Biochemist: The starting design is an 84-residue minibinder against archaeal small ribosomal subunit protein eS6.

Target: MAQFKLVISDTKGRTISQELKDRAAQPLVGSRIGSIIDASIIGVAGGKLKITGGSDKSGTPMRGDVHGGVKKYVLLSTGVGNRSEARMRKLVRGNMVTEEIYQLNCMLIEGTLPQKQQATEAAAAPETITAAESAKKKK

Starting design: SPPSEAEREDARYDAEYIMEMLEEMREEGVDPRKVDEYMREVRALRAAADREPREAMRRLFRVSDAVVALMEEFDAEEAARRHQ

Predicted structure:
């Protein structure tokens, strides 16, 4: 089942984070860095999100210029201090959003971010813990 | 919806990449039984990529994670031996 932590920025520099699970996350599966998704998945009716990056559950970063969704070693041909293709390989993930992804970075290109993420301050993150504890008993 | 040629190309590309990584691992002496098992699986997924590229790609995601974990395990053991 897909579960993503979205880190969403707007053009004004504001940033929120929001978790999507299962059915709410499904519209993101199969998209790529650069894809534009209906922002209704985060509660912004009529808005548009652009996927700008992300990382998988092991912390491996996604690269927009690397196709596919598997982990790959890429050569560091330019970067801080690197001038040789044989110098170093870096582990990255391809540009496709898959169930192995943990965090997605998005930009809200149309619409307005909620003033604060709609998750309540007190309990939004641990809601799954409460549900898991009662799942065995399940009302 | 039918798969696109881009999706097929992505699946083939990813499968071939993993196959190249497995060949390097075999040459370095990484667990040959597991390397051969992964190679067989990836070759099957490459063959499936034309007809079912999304499913092949999903399975390649899992195989990729396992192959990288195997290589990282090997690297850690090498580092430990160097401290001996």
């Amino acid at each position: 089942m897909a579960q993503f932590k979205l880190v969403i920025s707007d053009t004004k520099g504001r940033t929120i984070s929001q978790e999507l699970k299962d059915r709410a996350a499904q519209p993101l599966v199969g998209s790529r860095i650069g894809s534009i998704i209906d922002a209704s998945i985060i509660g912004v009716a009529g808005g548009k999100l652009k996927i700008t990056g992300g990382s998988d559950k092991s912390g491996t970063p996604m690269r927009g210029d690397v196709h596919g969704g598997v982990k790959k070693y890429v050569l560091l041909s330019t970067g801080v201090g690197n001038r040789s293709e044989a110098r170093m390989r870096k582990l990255v993930r391809g540009n496709m959003v898959t169930e192995e992804i943990y965090q997605l970075n998005c930009m809200l290109i149309e619409g307005t971010l909620p003033q604060k993420q709609q998750a309540t301050e007190a309990a939004a993150a641990p809601e799954t813990i409460t549900a898991a504890e009662s799942a065995k008993k399940k009302k | 919806s039918p798969p696109s040629e881009a999706e097929r190309e992505d699946a083939r590309y990813d499968a071939e990449y993993i196959m190249e990584m497995l060949e390097e691992m075999r040459e370095e002496g990484v667990d040959p039984r597991k390397v051969d098992e992964y190679m067989r699986e990836v070759r099957a997924l490459r063959a499936a990529a034309d007809r079912e590229p999304r499913e092949a790609m999903r399975r390649l995601f899992r195989v990729s994670d396992a192959v990288v974990a195997l290589m990282e395990e090997f690297d850690a053991e090498e580092a430990a031996r160097r401290h001996q």

How does it sit?

Structural biologist: Every structure and outcome here is computed, with no experimental confirmation. Binder helices 1 and 3 flank a target loop, H67 to V70, and the following strand. The binder's I18 and F61 touch target V70, while its D10, D14 and D65 pair with basic target residues.

Biochemist: What does D14Y/I18Y do to the binder?

Structural biologist: D14 touches the target's G68 and V70, hydrogen-bonds to its G69 backbone and forms a salt bridge with its K72. I18 shares V70. The design comes out behind in the prediction, with no reliable placement. Two rings may crowd the loop, but their effects cannot be separated.

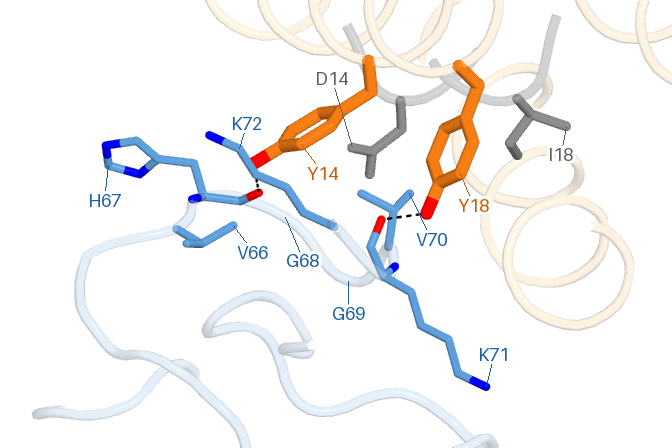
D14Y/I18Y beside target V66 to K72, with old side chains gray, new ones orange and target residues blue. Throughout, dashed lines are the polar contacts of just the one model drawn; only those that persist from model to model count as bonds in the text.

Biochemist: And D14A alone?

Structural biologist: It removes the carboxylate that engages target G69 and K72. A weaker binder is expected, and its position is uncertain. Alanine is unlikely to crowd anything, so those polar contacts probably matter.

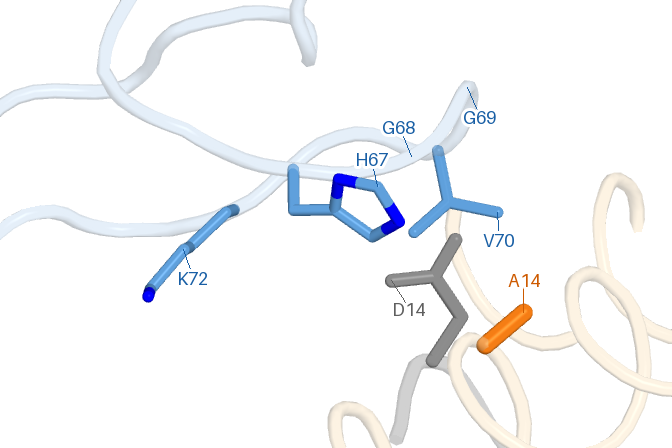
D14A beside target G69, V70 and K72.

Biochemist: How about D14I/D65Y?

Structural biologist: Besides D14, this replaces an aspartate paired with the target's K71 and R93, though near its acidic E100. The prediction puts it behind, without a convincing arrangement. Neither replacement can form salt bridges, which may be why.

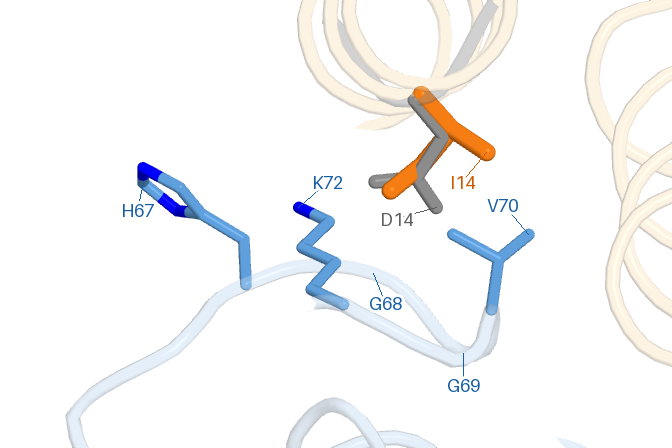
D14I laid onto the earlier design's pose, near target G69, V70 and K72.

Biochemist: What about I18F/M71Y?

Structural biologist: I18 rests on target V70, while M71 only grazes target Y73 and R89. This design is expected to bind more weakly. Its docking is unresolved, and either ring could be responsible.

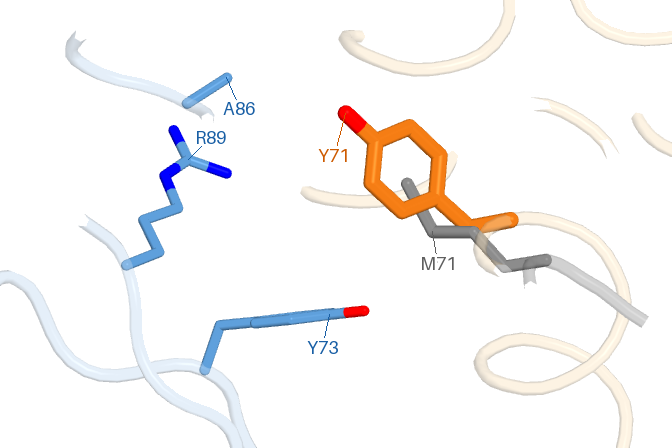
M71Y near target Y73, A86 and R89.

Biochemist: And S64W?

Structural biologist: S64, on helix 3, sits against the target's V70 and hydrogen-bonds to its K71 backbone. The swap falls behind in the prediction. No dependable pose emerges, but tryptophan is plausibly too large for the space.

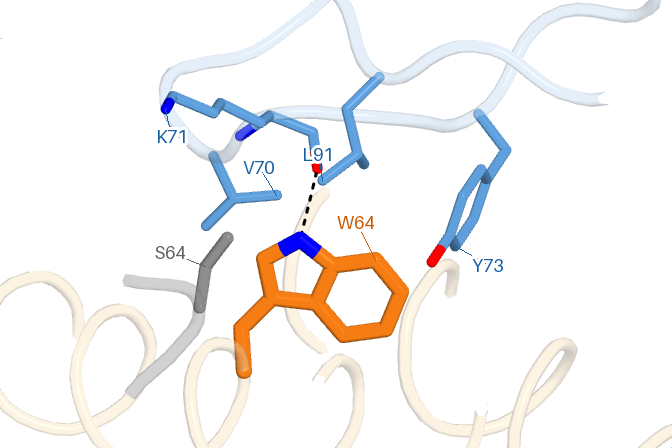
S64W among target V70, K71, Y73 and L91.

Biochemist: What happens with M71R?

Structural biologist: Arginine replaces that helix 3 methionine skimming target Y73 and R89. The design comes out far ahead in the prediction and becomes the incumbent, the base for further swaps. Binder R71 lies against target Y73, despite the like charge of target R89 nearby. Binder E72 gains a hydrogen bond to that tyrosine and binder D75 a salt bridge with target R89, while binder S64 loses its hydrogen bond. Closer engagement of this end of the helix probably outweighs the costs.

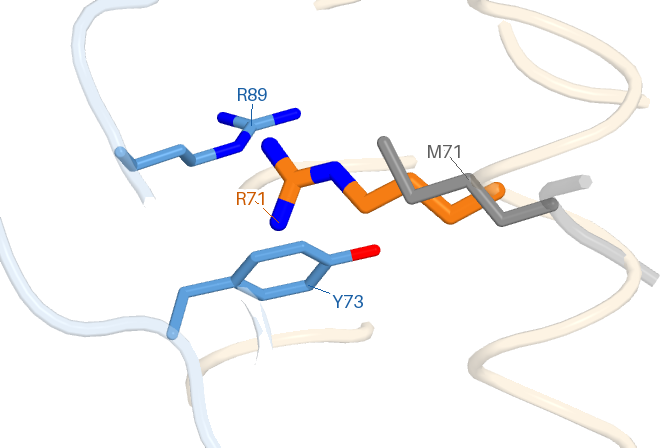
M71R beside target Y73 and R89.

Biochemist: With M71R kept, what does D14S do?

Structural biologist: It puts a hydroxyl where aspartate links target G69 and K72. A much weaker binder is expected, with no settled position. Serine can hydrogen-bond, but apparently lacks the necessary charge or reach.

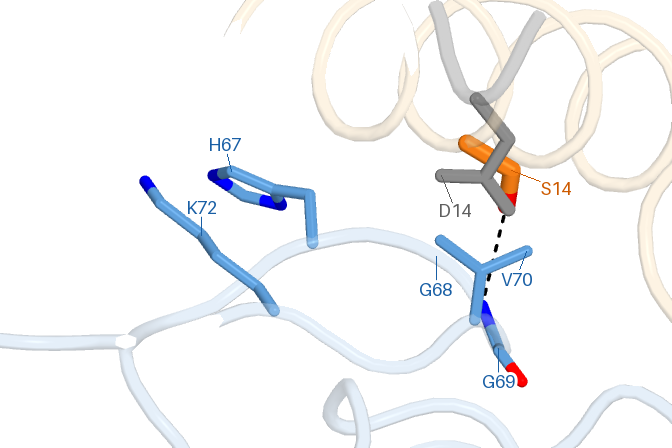
D14S near target G69, V70 and K72.

Biochemist: And M21D?

Structural biologist: M21, on helix 1, leans on target Y73. This design lands behind the incumbent in the prediction. Aspartate hardly reaches the ring, and binder D75 loses its salt bridge, although binder S64 regains its hydrogen bond. A short, charged group is probably a poor partner for an aromatic surface.

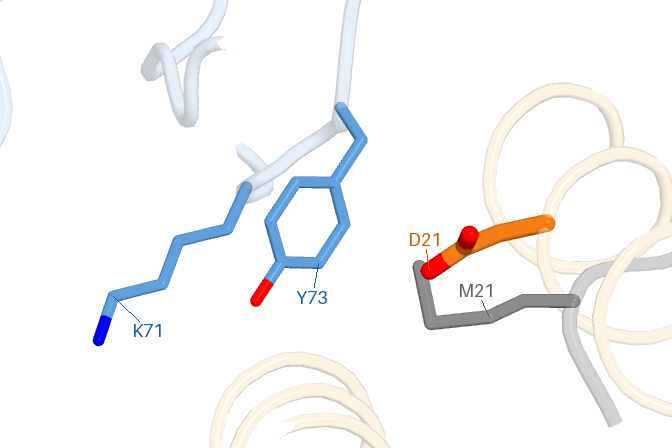
M21D beside target K71 and Y73.

Biochemist: What of R82W?

Structural biologist: R82, near the binder's C terminus, has no persistent target contact. The design comes out far behind in the prediction and cannot be placed reliably. The contacts do not explain this.

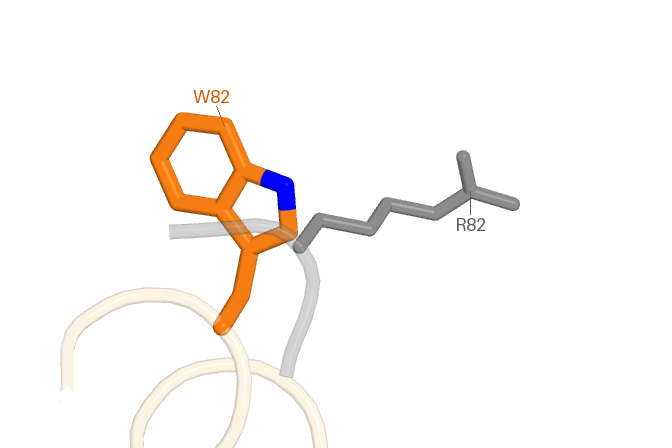
R82W, with no target residue close enough to draw.

Biochemist: How does S64Y fare?

Structural biologist: In the incumbent, S64 simply nestles against target V70. Tyrosine is expected to make a much weaker binder. Its placement is uncertain, as with tryptophan, suggesting there is little room for a ring.

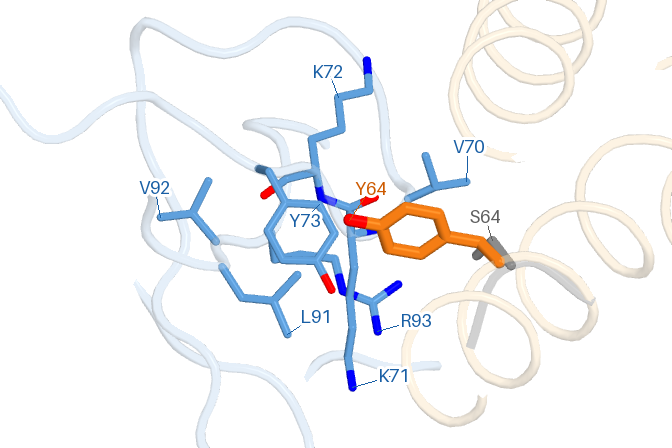
S64Y laid onto the earlier design's pose, near target V70, K71 and L91.

Biochemist: And Y13A/M21W?

Structural biologist: Both are on helix 1, where Y13 contacts target H67 and M21 contacts target Y73. The prediction leaves the pair far behind, with no trustworthy pose. Lost packing at 13, added bulk at 21, or both could account for it.

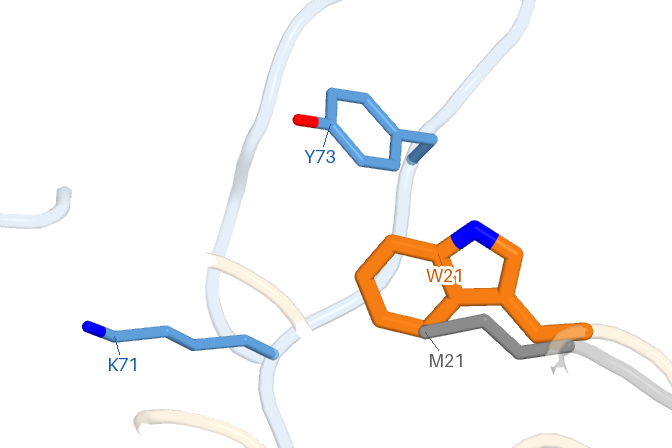
M21W near target K71 and Y73.

Biochemist: What does D10E change?

Structural biologist: In the incumbent, D10 forms a salt bridge with the target's R32, hydrogen-bonds to its H67 and touches its M96. The design comes out ahead in the prediction, so D10E is kept. Glutamate retains the R32 and M96 contacts and now rests against H67 without the hydrogen bond. Binder R58 gains packing against target E99, while binder D65 loses packing against target K71. The extra methylene may let the same charge reach its partner more comfortably.

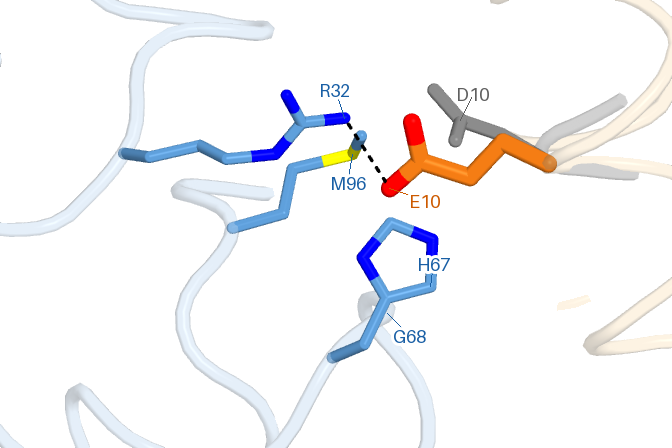
D10E among target R32, H67, G68 and M96.

Biochemist: And I18F/R58H on that incumbent?

Structural biologist: I18 touches target V70, and R58 pairs with target E99. Expected binding is much weaker, and the arrangement is unresolved. Histidine probably gives up the salt bridge. Both designs containing I18F lose ground, but neither isolates it.

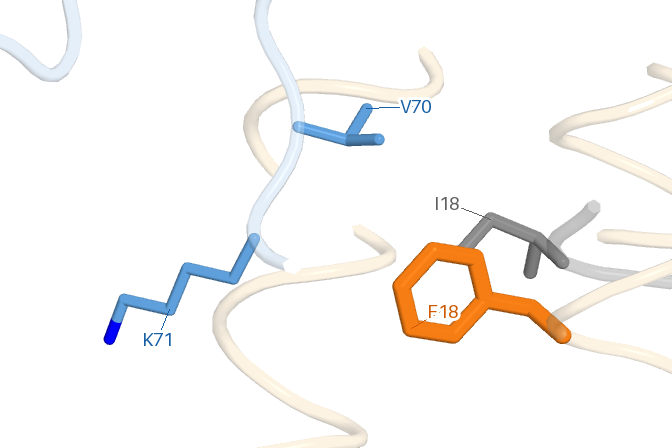
I18F beside target V70 and K71.

Biochemist: What about S1G/F61S?

Structural biologist: S1 has no lasting target contact, whereas F61, on helix 3, covers target G69, V70, M96 and T98. The prediction puts this design far ahead, and both swaps carry forward. Binder G1 stays free of steady contact. Binder S61 hydrogen-bonds to the target's G69 backbone and its R93, T98 and E100, and also bonds to R93 through its own backbone. Binder E10 and S64 gain hydrogen bonds to the target backbone at G68 and K71, respectively, though E10 leaves target M96 and binder Y13 leaves target H67. Serine seems to satisfy a polar patch that phenylalanine merely covered, but no design separates it from S1G.

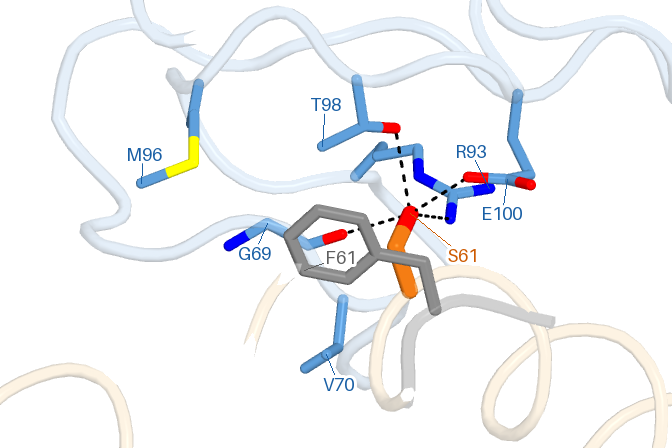
F61S among target G69, R93, T98 and E100.

Biochemist: How does E10N/D14N do?

Structural biologist: These binder acids pair with target R32 and K72 and hydrogen-bond to the target loop's backbone. With neutral amides, the design comes out far behind in the prediction. It has no reliable pose. Lost charge is a likely cause, although position 10 also gets shorter.

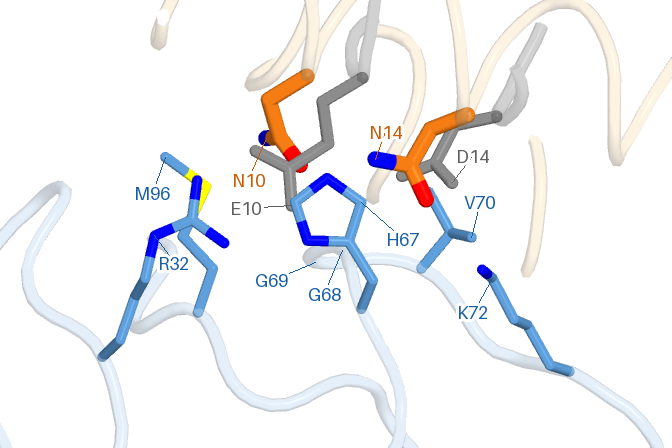
E10N/D14N near target R32, G68, G69 and K72.

Biochemist: And L60P?

Structural biologist: L60, within helix 3, only brushes target V70. A much weaker binder is expected. Proline makes no steady target contact. Binder S61 loses its backbone bond to target R93, and binder S64 and D65 lose their hydrogen bond and salt bridge to target K71, although helix 1 regains packing on target H67 and G68. Proline probably distorts helix 3, displacing its neighbours.

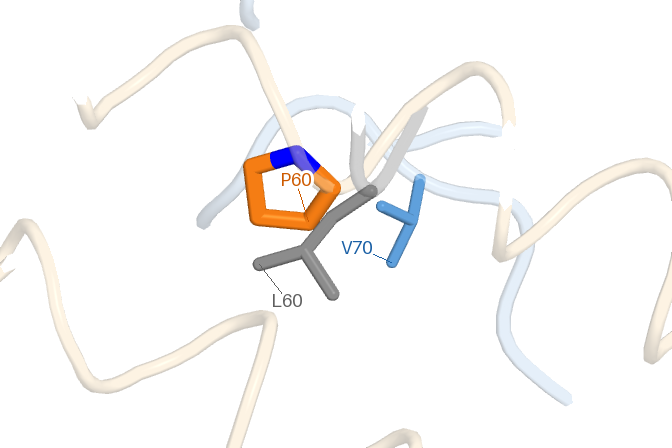
L60P near target V70.

Biochemist: Which design is best overall?

Structural biologist: The one carrying S1G/D10E/F61S/M71R, which is expected to be a much stronger binder than the start and has a confidently predicted interface.

Final design: GPPSEAEREEARYDAEYIMEMLEEMREEGVDPRKVDEYMREVRALRAAADREPREAMRRLSRVSDAVVALREEFDAEEAARRHQ

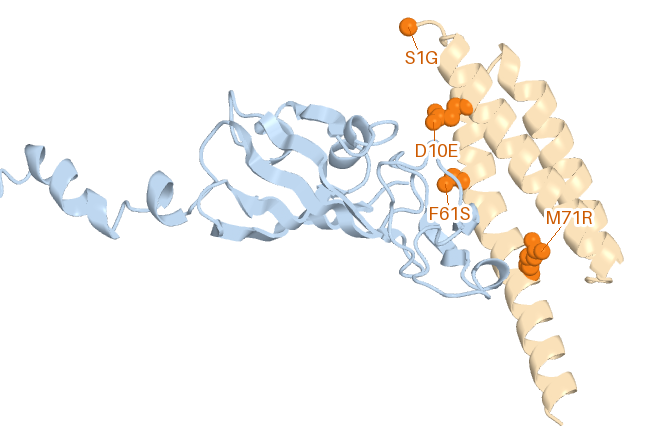
The final complex, with the target pale blue, the binder pale orange and side chains that differ from the start as orange spheres.

Biochemist: So what does this target want from a binder?

Structural biologist: On helix 1, the predictions favor acids facing the target's basic residues: glutamate at 10 for target R32, and aspartate at 14 for target K72 and the G69 backbone. Every design replacing D14 falls behind. The best design also keeps Y17, I18 and M21, which rest against target K72, V70 and Y73, respectively.

On helix 3, they favor small hydrogen-bonding side chains at 61 and 64, with the caveat that F61S comes paired with S1G. Binder D65 pairs with target K71 and R93, binder R62 with target E99 and E100, and binder V68 adds nonpolar contact with target L91. Arginine is favored at 71, perhaps partly through its neighbours, since its own packing on target Y73 is absent from the final model while binder E72's hydrogen bond persists.

The predictions argue against removing the helix 1 acids, or placing large rings at 64, aspartate at 21 or proline at 60. Tryptophan at 82 is also disfavored, so a position without target contacts is not automatically free to change.